# Nanobody mutations against a YwqK family antitoxin

The target was a toxin-antitoxin system YwqK family antitoxin from a Flavobacteriaceae bacterium.

Target sequence: MGKKEGDFIGYFSNGDHNFIFQFTDGEYNGTNKIWTKNGILIEESNFKNGYEDGAQKRWYNNGKVKSNYIIKNNRRYGLLGTQNCVNVSKKSGYL

Starting nanobody, numbered sequentially rather than by an antibody scheme: DVQLVESGGGLVQAGGSLRVSCAASGRTDDVDAMGWFRQAPGKEREFVAAIYLIIDYTYYADSVKGRFTISRDSAKNTVYLQMNSLKPEDTAVYYCAAGDTFLPFRKPRPEKYDYWGQGTQVTVSS

Structure prediction before any mutation:
Amino acid sequence: MGKKEGDFIGYFSNGDHNFIFQFTDGEYNGTNKIWTKNGILIEESNFKNGYEDGAQKRWYNNGKVKSNYIIKNNRRYGLLGTQNCVNVSKKSGYL
Amino acid sequence: DVQLVESGGGLVQAGGSLRVSCAASGRTDDVDAMGWFRQAPGKEREFVAAIYLIIDYTYYADSVKGRFTISRDSAKNTVYLQMNSLKPEDTAVYYCAAGDTFLPFRKPRPEKYDYWGQGTQVTVSS
């Protein structure tokens, strides 16, 4: 099988992790992470079989939150204290 | 918001080369990916190449692999498309696009890009 499987890791020239993406059977599956050169995490996103699933967190380089939500059963929820269901936008789900 | 300005289009003979540029300005902090699409008369807009700026990852349509190279100059917020071995079927309006796409390693879809340039004409004569 020529499909992507397991961790796909990129490094900065100094050897620090730039990104880790996880795949199963050619689809995003697991936790994706992206860091700046200074070691600051700027993305932590979760996928199941190519679709967003679980917590989705992104930050600007200055540490401010860029996005922070949860996908459960293909529905989008706010992370802190919000239980309201929203429809998955076309910028969410199977990207 | 983000403004995109393409330049460098023109007329070139088959087998020749051309480089088009896309300069981004405005709120570029929100731009995670930039890419090129093209549209020939009477055809749908099609993907050409993309670069995911945060991880420096490039992705190409099969029809241009080995002939076209996308690159960037982060100091100028500019993305380039070097087009070599041009063919008459490469004739199209080339559009620059930008967005906050986070899924490299997948073919970019045009509906995932938030910002578009006005396009630059590339014409390849036989």
């Amino acid at each position: 099988m020529g499909k992507k499987e397991g961790d796909f890791i990129g490094y900065f020239s100094n050897g620090d992790h730039n990104f880790i993406f996880q795949f199963t059977d050619g689809e995003y599956n697991g936790t994706n992470k992206i860091w700046t050169k200074n070691g600051i995490l700027i993305e932590e996103s979760n996928f199941k079989n190519g679709y967003e699933d679980g917590a989705q967190k992104r930050w600007y380089n200055n540490g401010k939150v860029k996005s922070n939500y949860i996908i459960k059963n293909n529905r989008r929820y706010g992370l802190l204290g919000t239980q309201n269901c929203v429809n998955v936008s076309k910028k969410s789900g199977y990207l | 918001d983000v403004q995109l300005v393409e330049s460098g289009g023109g007329l070139v003979q088959a087998g020749g080369s051309l480089r088009v540029s896309c300069a981004a300005s405005g709120r570029t902090d929100d731009v995670d990916a930039m890419g090129w699409f093209r549209q020939a008369p009477g055809k749908e807009r099609e993907f050409v190449a993309a670069i995911y700026l945060i991880i420096d990852y490039t992705y190409y349509a099969d029809s241009v692999k080995g002939r076209f190279t996308i690159s960037r100059d982060s100091a100028k917020n500019t993305v380039y498309l070097q087009m070599n071995s041009l063919k008459p079927e490469d004739t199209a309006v080339y559009y620059c696009a930008a967005g906050d796409t986070f899924l490299p390693f997948r073919k970019p879809r045009p509906e995932k890009y938030d910002y578009w340039g006005q396009g630059t004409q590339v014409t390849v004569s036989s």

All structures and binding changes here are computational predictions, not experimental observations.

## Design 1: I55Y

I55Y replaced a CDR2 isoleucine that rested against target F19, F21 and I34. Predicted binding was diminished, so the starting design remained the baseline. The mutant could not be placed reliably on the target; tyrosine may have been too bulky or polar for this hydrophobic patch.

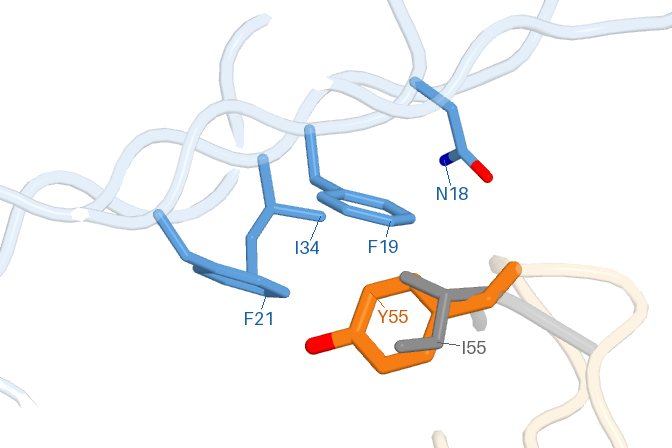
I55Y, with the old side chain in gray, the new one in orange, and target N18, F19, F21 and I34 in blue. Only one of the repeated predictions is pictured each time, with dashes for its possible hydrogen bonds; the discussion ignores those that don't recur across predictions.

## Design 2: D114G

D114G removed a CDR3 aspartate that formed a salt bridge with target K91. The variant was predicted to be about as able to bind as the baseline and was not kept. Glycine made no lasting target contact, suggesting that the bridge contributed little.

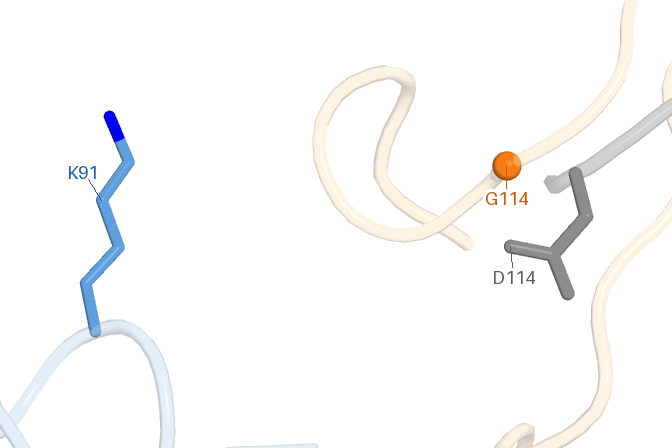
D114G with target K91.

## Design 3: R109I

R109I replaced a CDR3 arginine hydrogen-bonded to the backbone of target Y94. In the model, it performed worse than the baseline and was dropped. Isoleucine touched target L95, but its side chain cannot donate a hydrogen bond. Binder L103 also lost its contact with that leucine, which may have added to the cost.

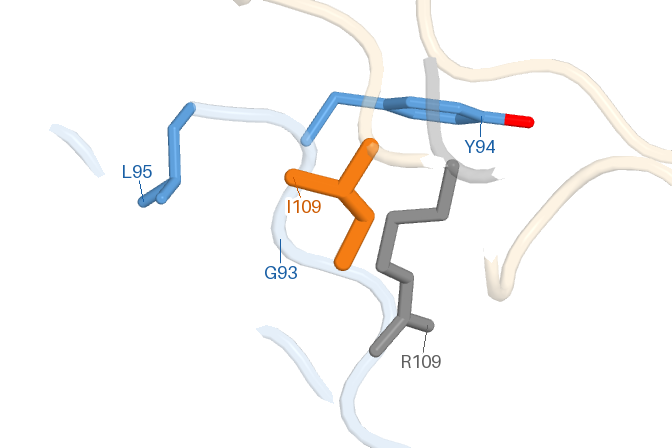
R109I with target G93, Y94 and L95.

## Design 4: K112E

K112E reversed the charge of a CDR3 lysine that lay against target K90 and L95 and hydrogen-bonded to the K90 backbone. Binding was expected to be looser than the baseline's, and lysine stayed. No reliable bound structure emerged, leaving the cause uncertain.

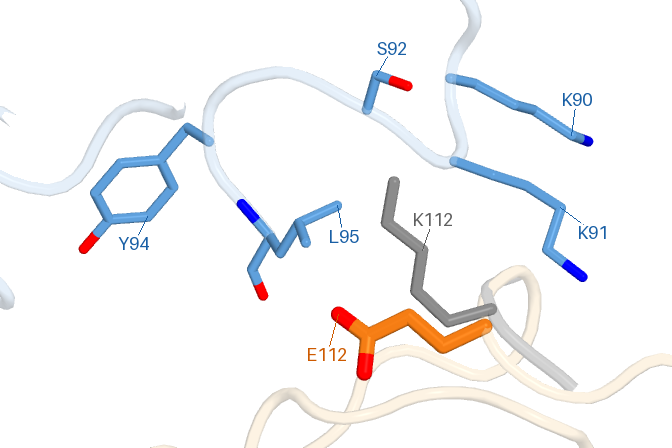
K112E laid onto the earlier design's pose, with target K90, K91, S92, Y94 and L95.

## Design 5: T101R

T101R changed a CDR3 threonine that had no consistent target contact. The substitution enhanced predicted affinity and entered the baseline. Arginine formed a salt bridge with target E52 and lay along target R58 and L95. Its reach apparently gained enough to outweigh the nearby positive charge of R58.

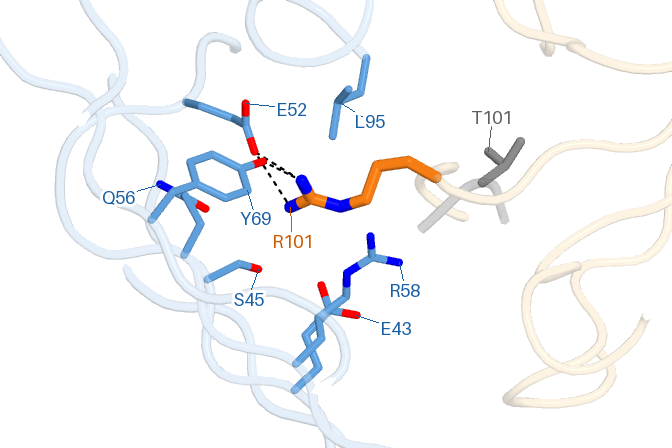
T101R with target E43, S45, E52, R58 and L95.

## Design 6: R109K

R109K shortened a CDR3 side chain that only grazed target Y94 in this baseline. Computed binding was diminished, and arginine stayed. Lysine found no stable partner, while binder R101 lost contact with target L95, and binder R106 with target G50 and Y94. The cost may therefore have arisen elsewhere in the loop.

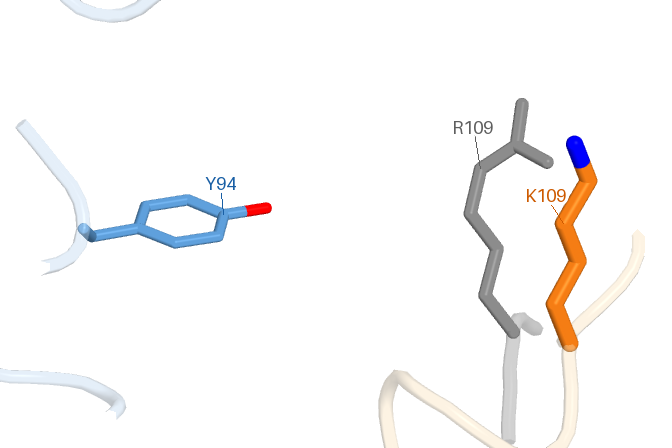
R109K with target Y94.

## Design 7: Y52H

Y52H replaced a CDR2 tyrosine that made no lasting target contact. The variant was predicted to be better able to bind and joined T101R in the baseline. Histidine only brushed target I34, but binder D29 reached target Y60, binder I55 reached target N18, and binder D100 formed a salt bridge with target R58. Although some hydrophobic contacts were lost, the smaller ring may have let the loops settle more favorably.

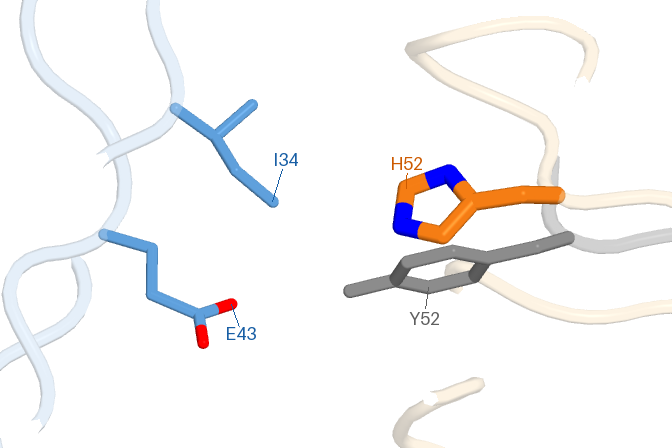
Y52H with target I34 and E43.

## Design 8: K112E

K112E was made in the new baseline, where the CDR3 lysine lightly touched target Y94 and L95. In the model, it performed far worse than the baseline and was dropped. Glutamate held no target contact, binder D29 lost target Y60 and K66, and binder D32 lost its bridge to target R58. The lysine's faint contacts did not explain so large an effect, though both K112E designs suggested that negative charge was unwelcome here.

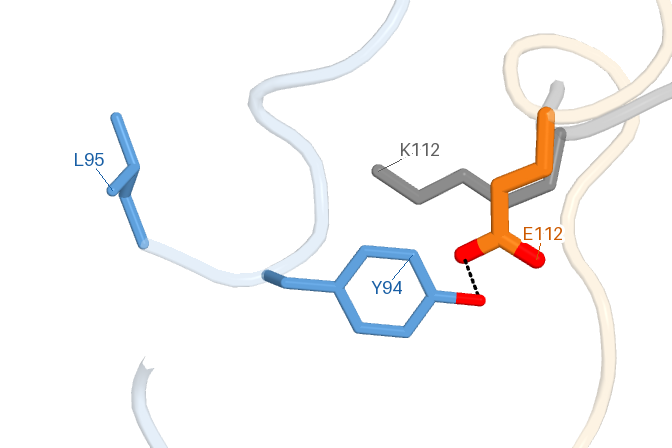
K112E with target Y94 and L95.

## Design 9: D32F

D32F replaced a CDR1 aspartate that formed salt bridges with target R58 and K66 but sat near the negative charge of target E43. Binding was expected to be tighter than the baseline's, and the mutation was carried forward with Y52H and T101R. Phenylalanine nestled against target I42, Y60 and N61, while binder D30 took over the bridge to target K66. Added nonpolar contact and relief of repulsion probably both helped.

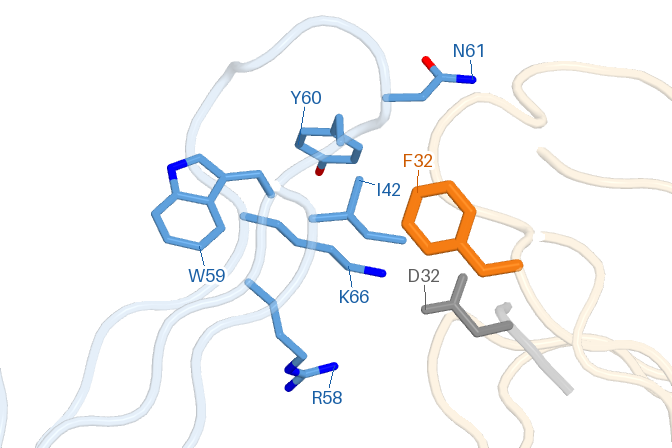
D32F with target I42, R58, Y60, N61 and K66.

## Design 10: D30E

D30E lengthened a CDR1 aspartate that touched target Y60 and formed a salt bridge with target K66. The substitution reduced predicted affinity and was dropped. Glutamate kept the Y60 contact but lost the bridge, and binder D29 slipped away from target Y60 and N61. Length apparently mattered even with the charge unchanged.

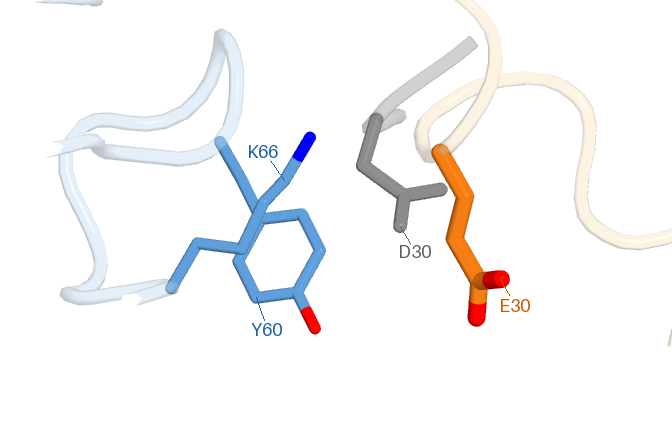
D30E with target Y60 and K66.

## Design 11: R106L

R106L replaced a CDR3 arginine that formed a salt bridge with target E27, hydrogen-bonded to the target G50 backbone, and lay against target Y28, Y94 and L95. Predicted binding was greatly diminished, and arginine stayed. Leucine touched target Y28 and G93 but could supply neither polar interaction, which likely explained much of the loss.

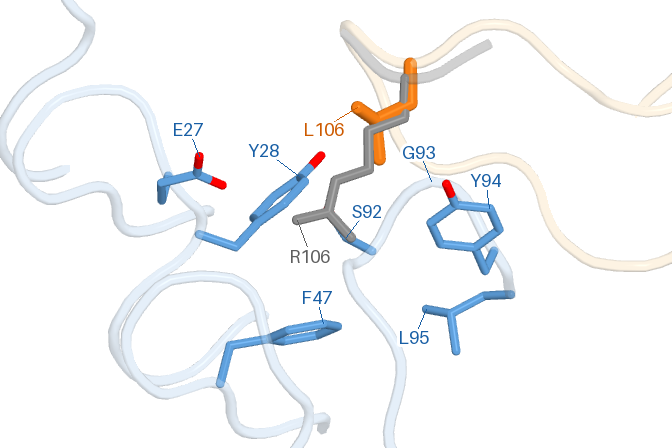
R106L with target E27, Y28, G93, Y94 and L95.

## Design 12: R106S

R106S put a small polar residue in place of the same arginine, which spanned target E27, Y28, G50, Y94 and L95. The variant was predicted to be far less able to bind and was dropped. Serine made no persistent contact, and binder R101 and L103 both lost target L95. Together with R106L, this suggested that the site needed both reach and positive charge.

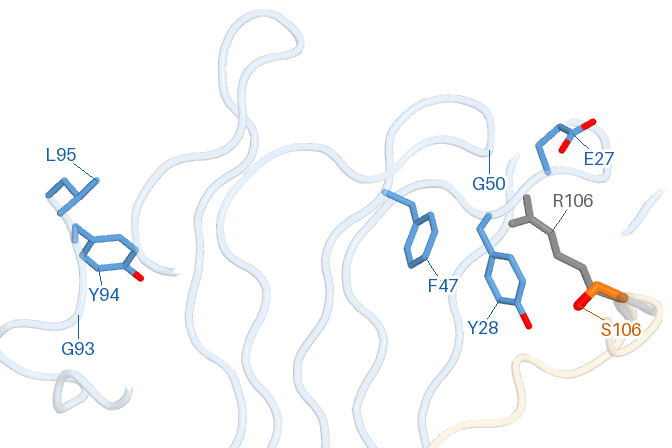
R106S with target E27, Y28, G50, Y94 and L95.

## Design 13: D100K

D100K reversed the charge of a CDR3 aspartate paired with target R58 and K66. In the model, it performed far worse than the baseline and was dropped. Only a hydrogen bond from its backbone to target K66 was left at this position. Lysine probably traded the salt bridges for repulsion.

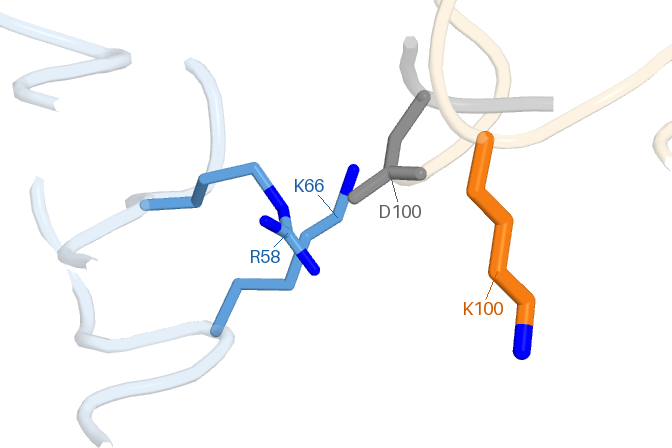
D100K with target R58 and K66.

## Design 14: R109K

R109K was made with Y52H and D32F now present and the CDR3 arginine hydrogen-bonded to the target Y94 backbone. Binding was expected to be on par with the baseline's, and the mutation was not kept. Lysine lost the bond, but unlike in design 6, other contacts held. The bond itself thus seemed dispensable when the rest of the loop stayed engaged.

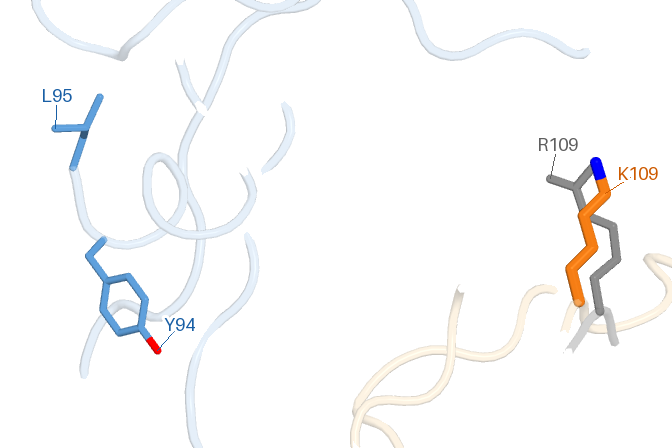
R109K with target Y94 and L95.

## Design 15: F32W

F32W enlarged the CDR1 ring that sat against target I42, Y60 and N61. The substitution reduced predicted affinity, and phenylalanine stayed. Tryptophan kept target I42 but exchanged Y60 and N61 for R58 and K66, while binder D30 lost its salt bridge. The larger ring may have displaced its CDR1 neighbors.

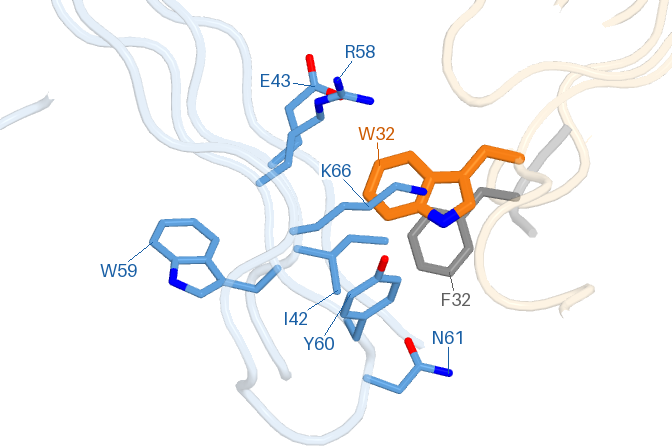
F32W with target I42, R58, Y60, N61 and K66.

## Design 16: R101H

R101H replaced the CDR3 arginine that by now formed salt bridges with target E43 and E52, hydrogen-bonded to target S45, and touched target R58 and L95. Computed binding was diminished, and arginine stayed. Histidine contacted target I42 and R58 and hydrogen-bonded to E43 and R58. Shorter and mostly neutral, it probably could not make up for the salt bridges.

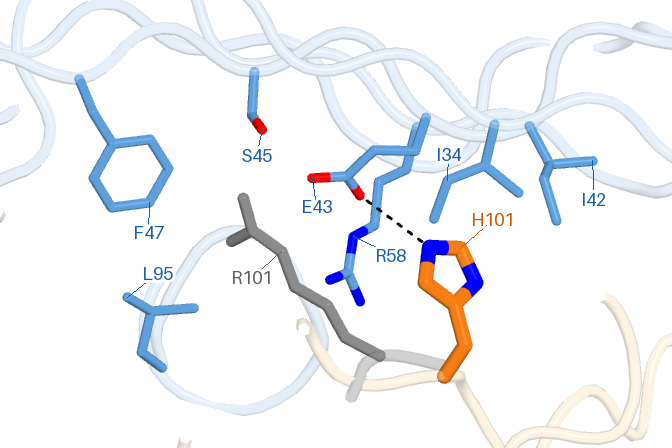
R101H with target I42, E43, S45, R58 and L95.

## Design 17: I54F

I54F changed a CDR2 isoleucine that touched target I34 and I42, its backbone hydrogen-bonded to target N18. The variant was predicted to be less able to bind and was dropped. Phenylalanine kept target N18 and I42 but left I34 for T36 and N61. Binder D29 and D30 lost close contacts around target Y60, suggesting that the ring crowded CDR1.

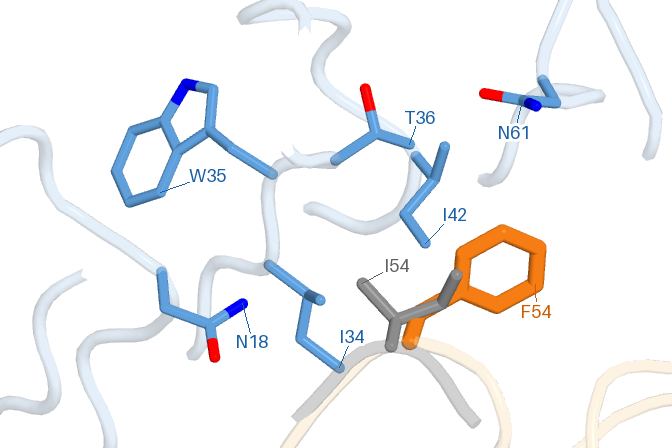
I54F with target N18, I34, T36, I42 and N61.

## Design 18: R101I

R101I put a branched hydrophobic residue in place of the CDR3 arginine that engaged target E43, S45, E52, R58 and L95. In the model, it performed far worse than the baseline and was dropped. Isoleucine made no lasting target contact. It probably cost more than histidine because it lacked even a polar group for this acidic site.

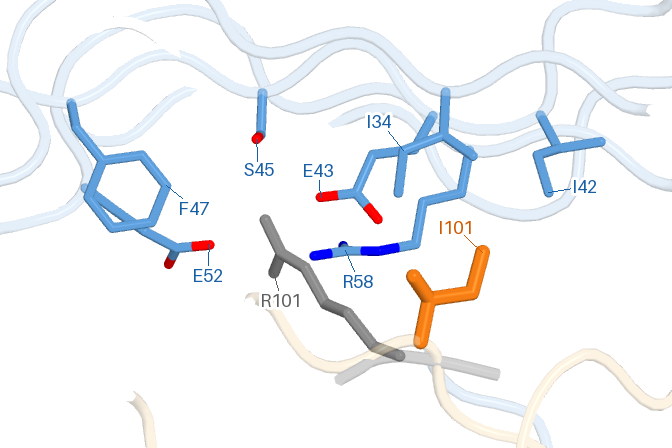
R101I with target E43, S45, E52 and R58.

## Final design: D32F, Y52H and T101R

Design 9 was the best overall, with a confidently modelled interface and far better predicted binding than the starting nanobody.

Final sequence: DVQLVESGGGLVQAGGSLRVSCAASGRTDDVFAMGWFRQAPGKEREFVAAIHLIIDYTYYADSVKGRFTISRDSAKNTVYLQMNSLKPEDTAVYYCAAGDRFLPFRKPRPEKYDYWGQGTQVTVSS

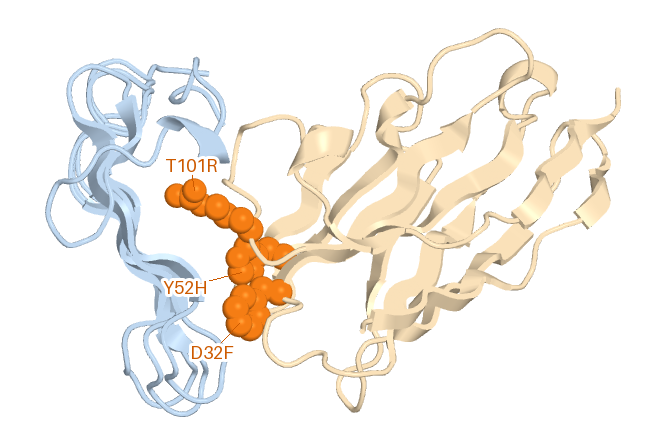
The whole final complex, with the target in pale blue, the binder in pale orange, and the D32F, Y52H and T101R side chains as orange spheres.

## What the predictions favored

In CDR3, the predictions favored charges matched to the target's local surface: binder D100 for target R58 and K66, binder R101 for target E43 and E52, and binder R106 for target E27 and the nearby tyrosines. Binder L103, P104 and F105 covered aromatic target residues but were never varied.

In CDR1 and CDR2, size appeared to matter as well as chemistry. The preferred binder residues were a short aspartate at 30, phenylalanine at 32, histidine rather than tyrosine at 52, and isoleucines at 54 and 55 against the target's hydrophobic strand residues.

The predictions argued against enlarging binder positions 30, 32, 54 or 55, reversing the charge at 100 or 112, and giving up arginine at 101 or 106. Binder D114 appeared dispensable. Arginine was the safest choice at 109, where lysine was tolerated in one baseline but not in another.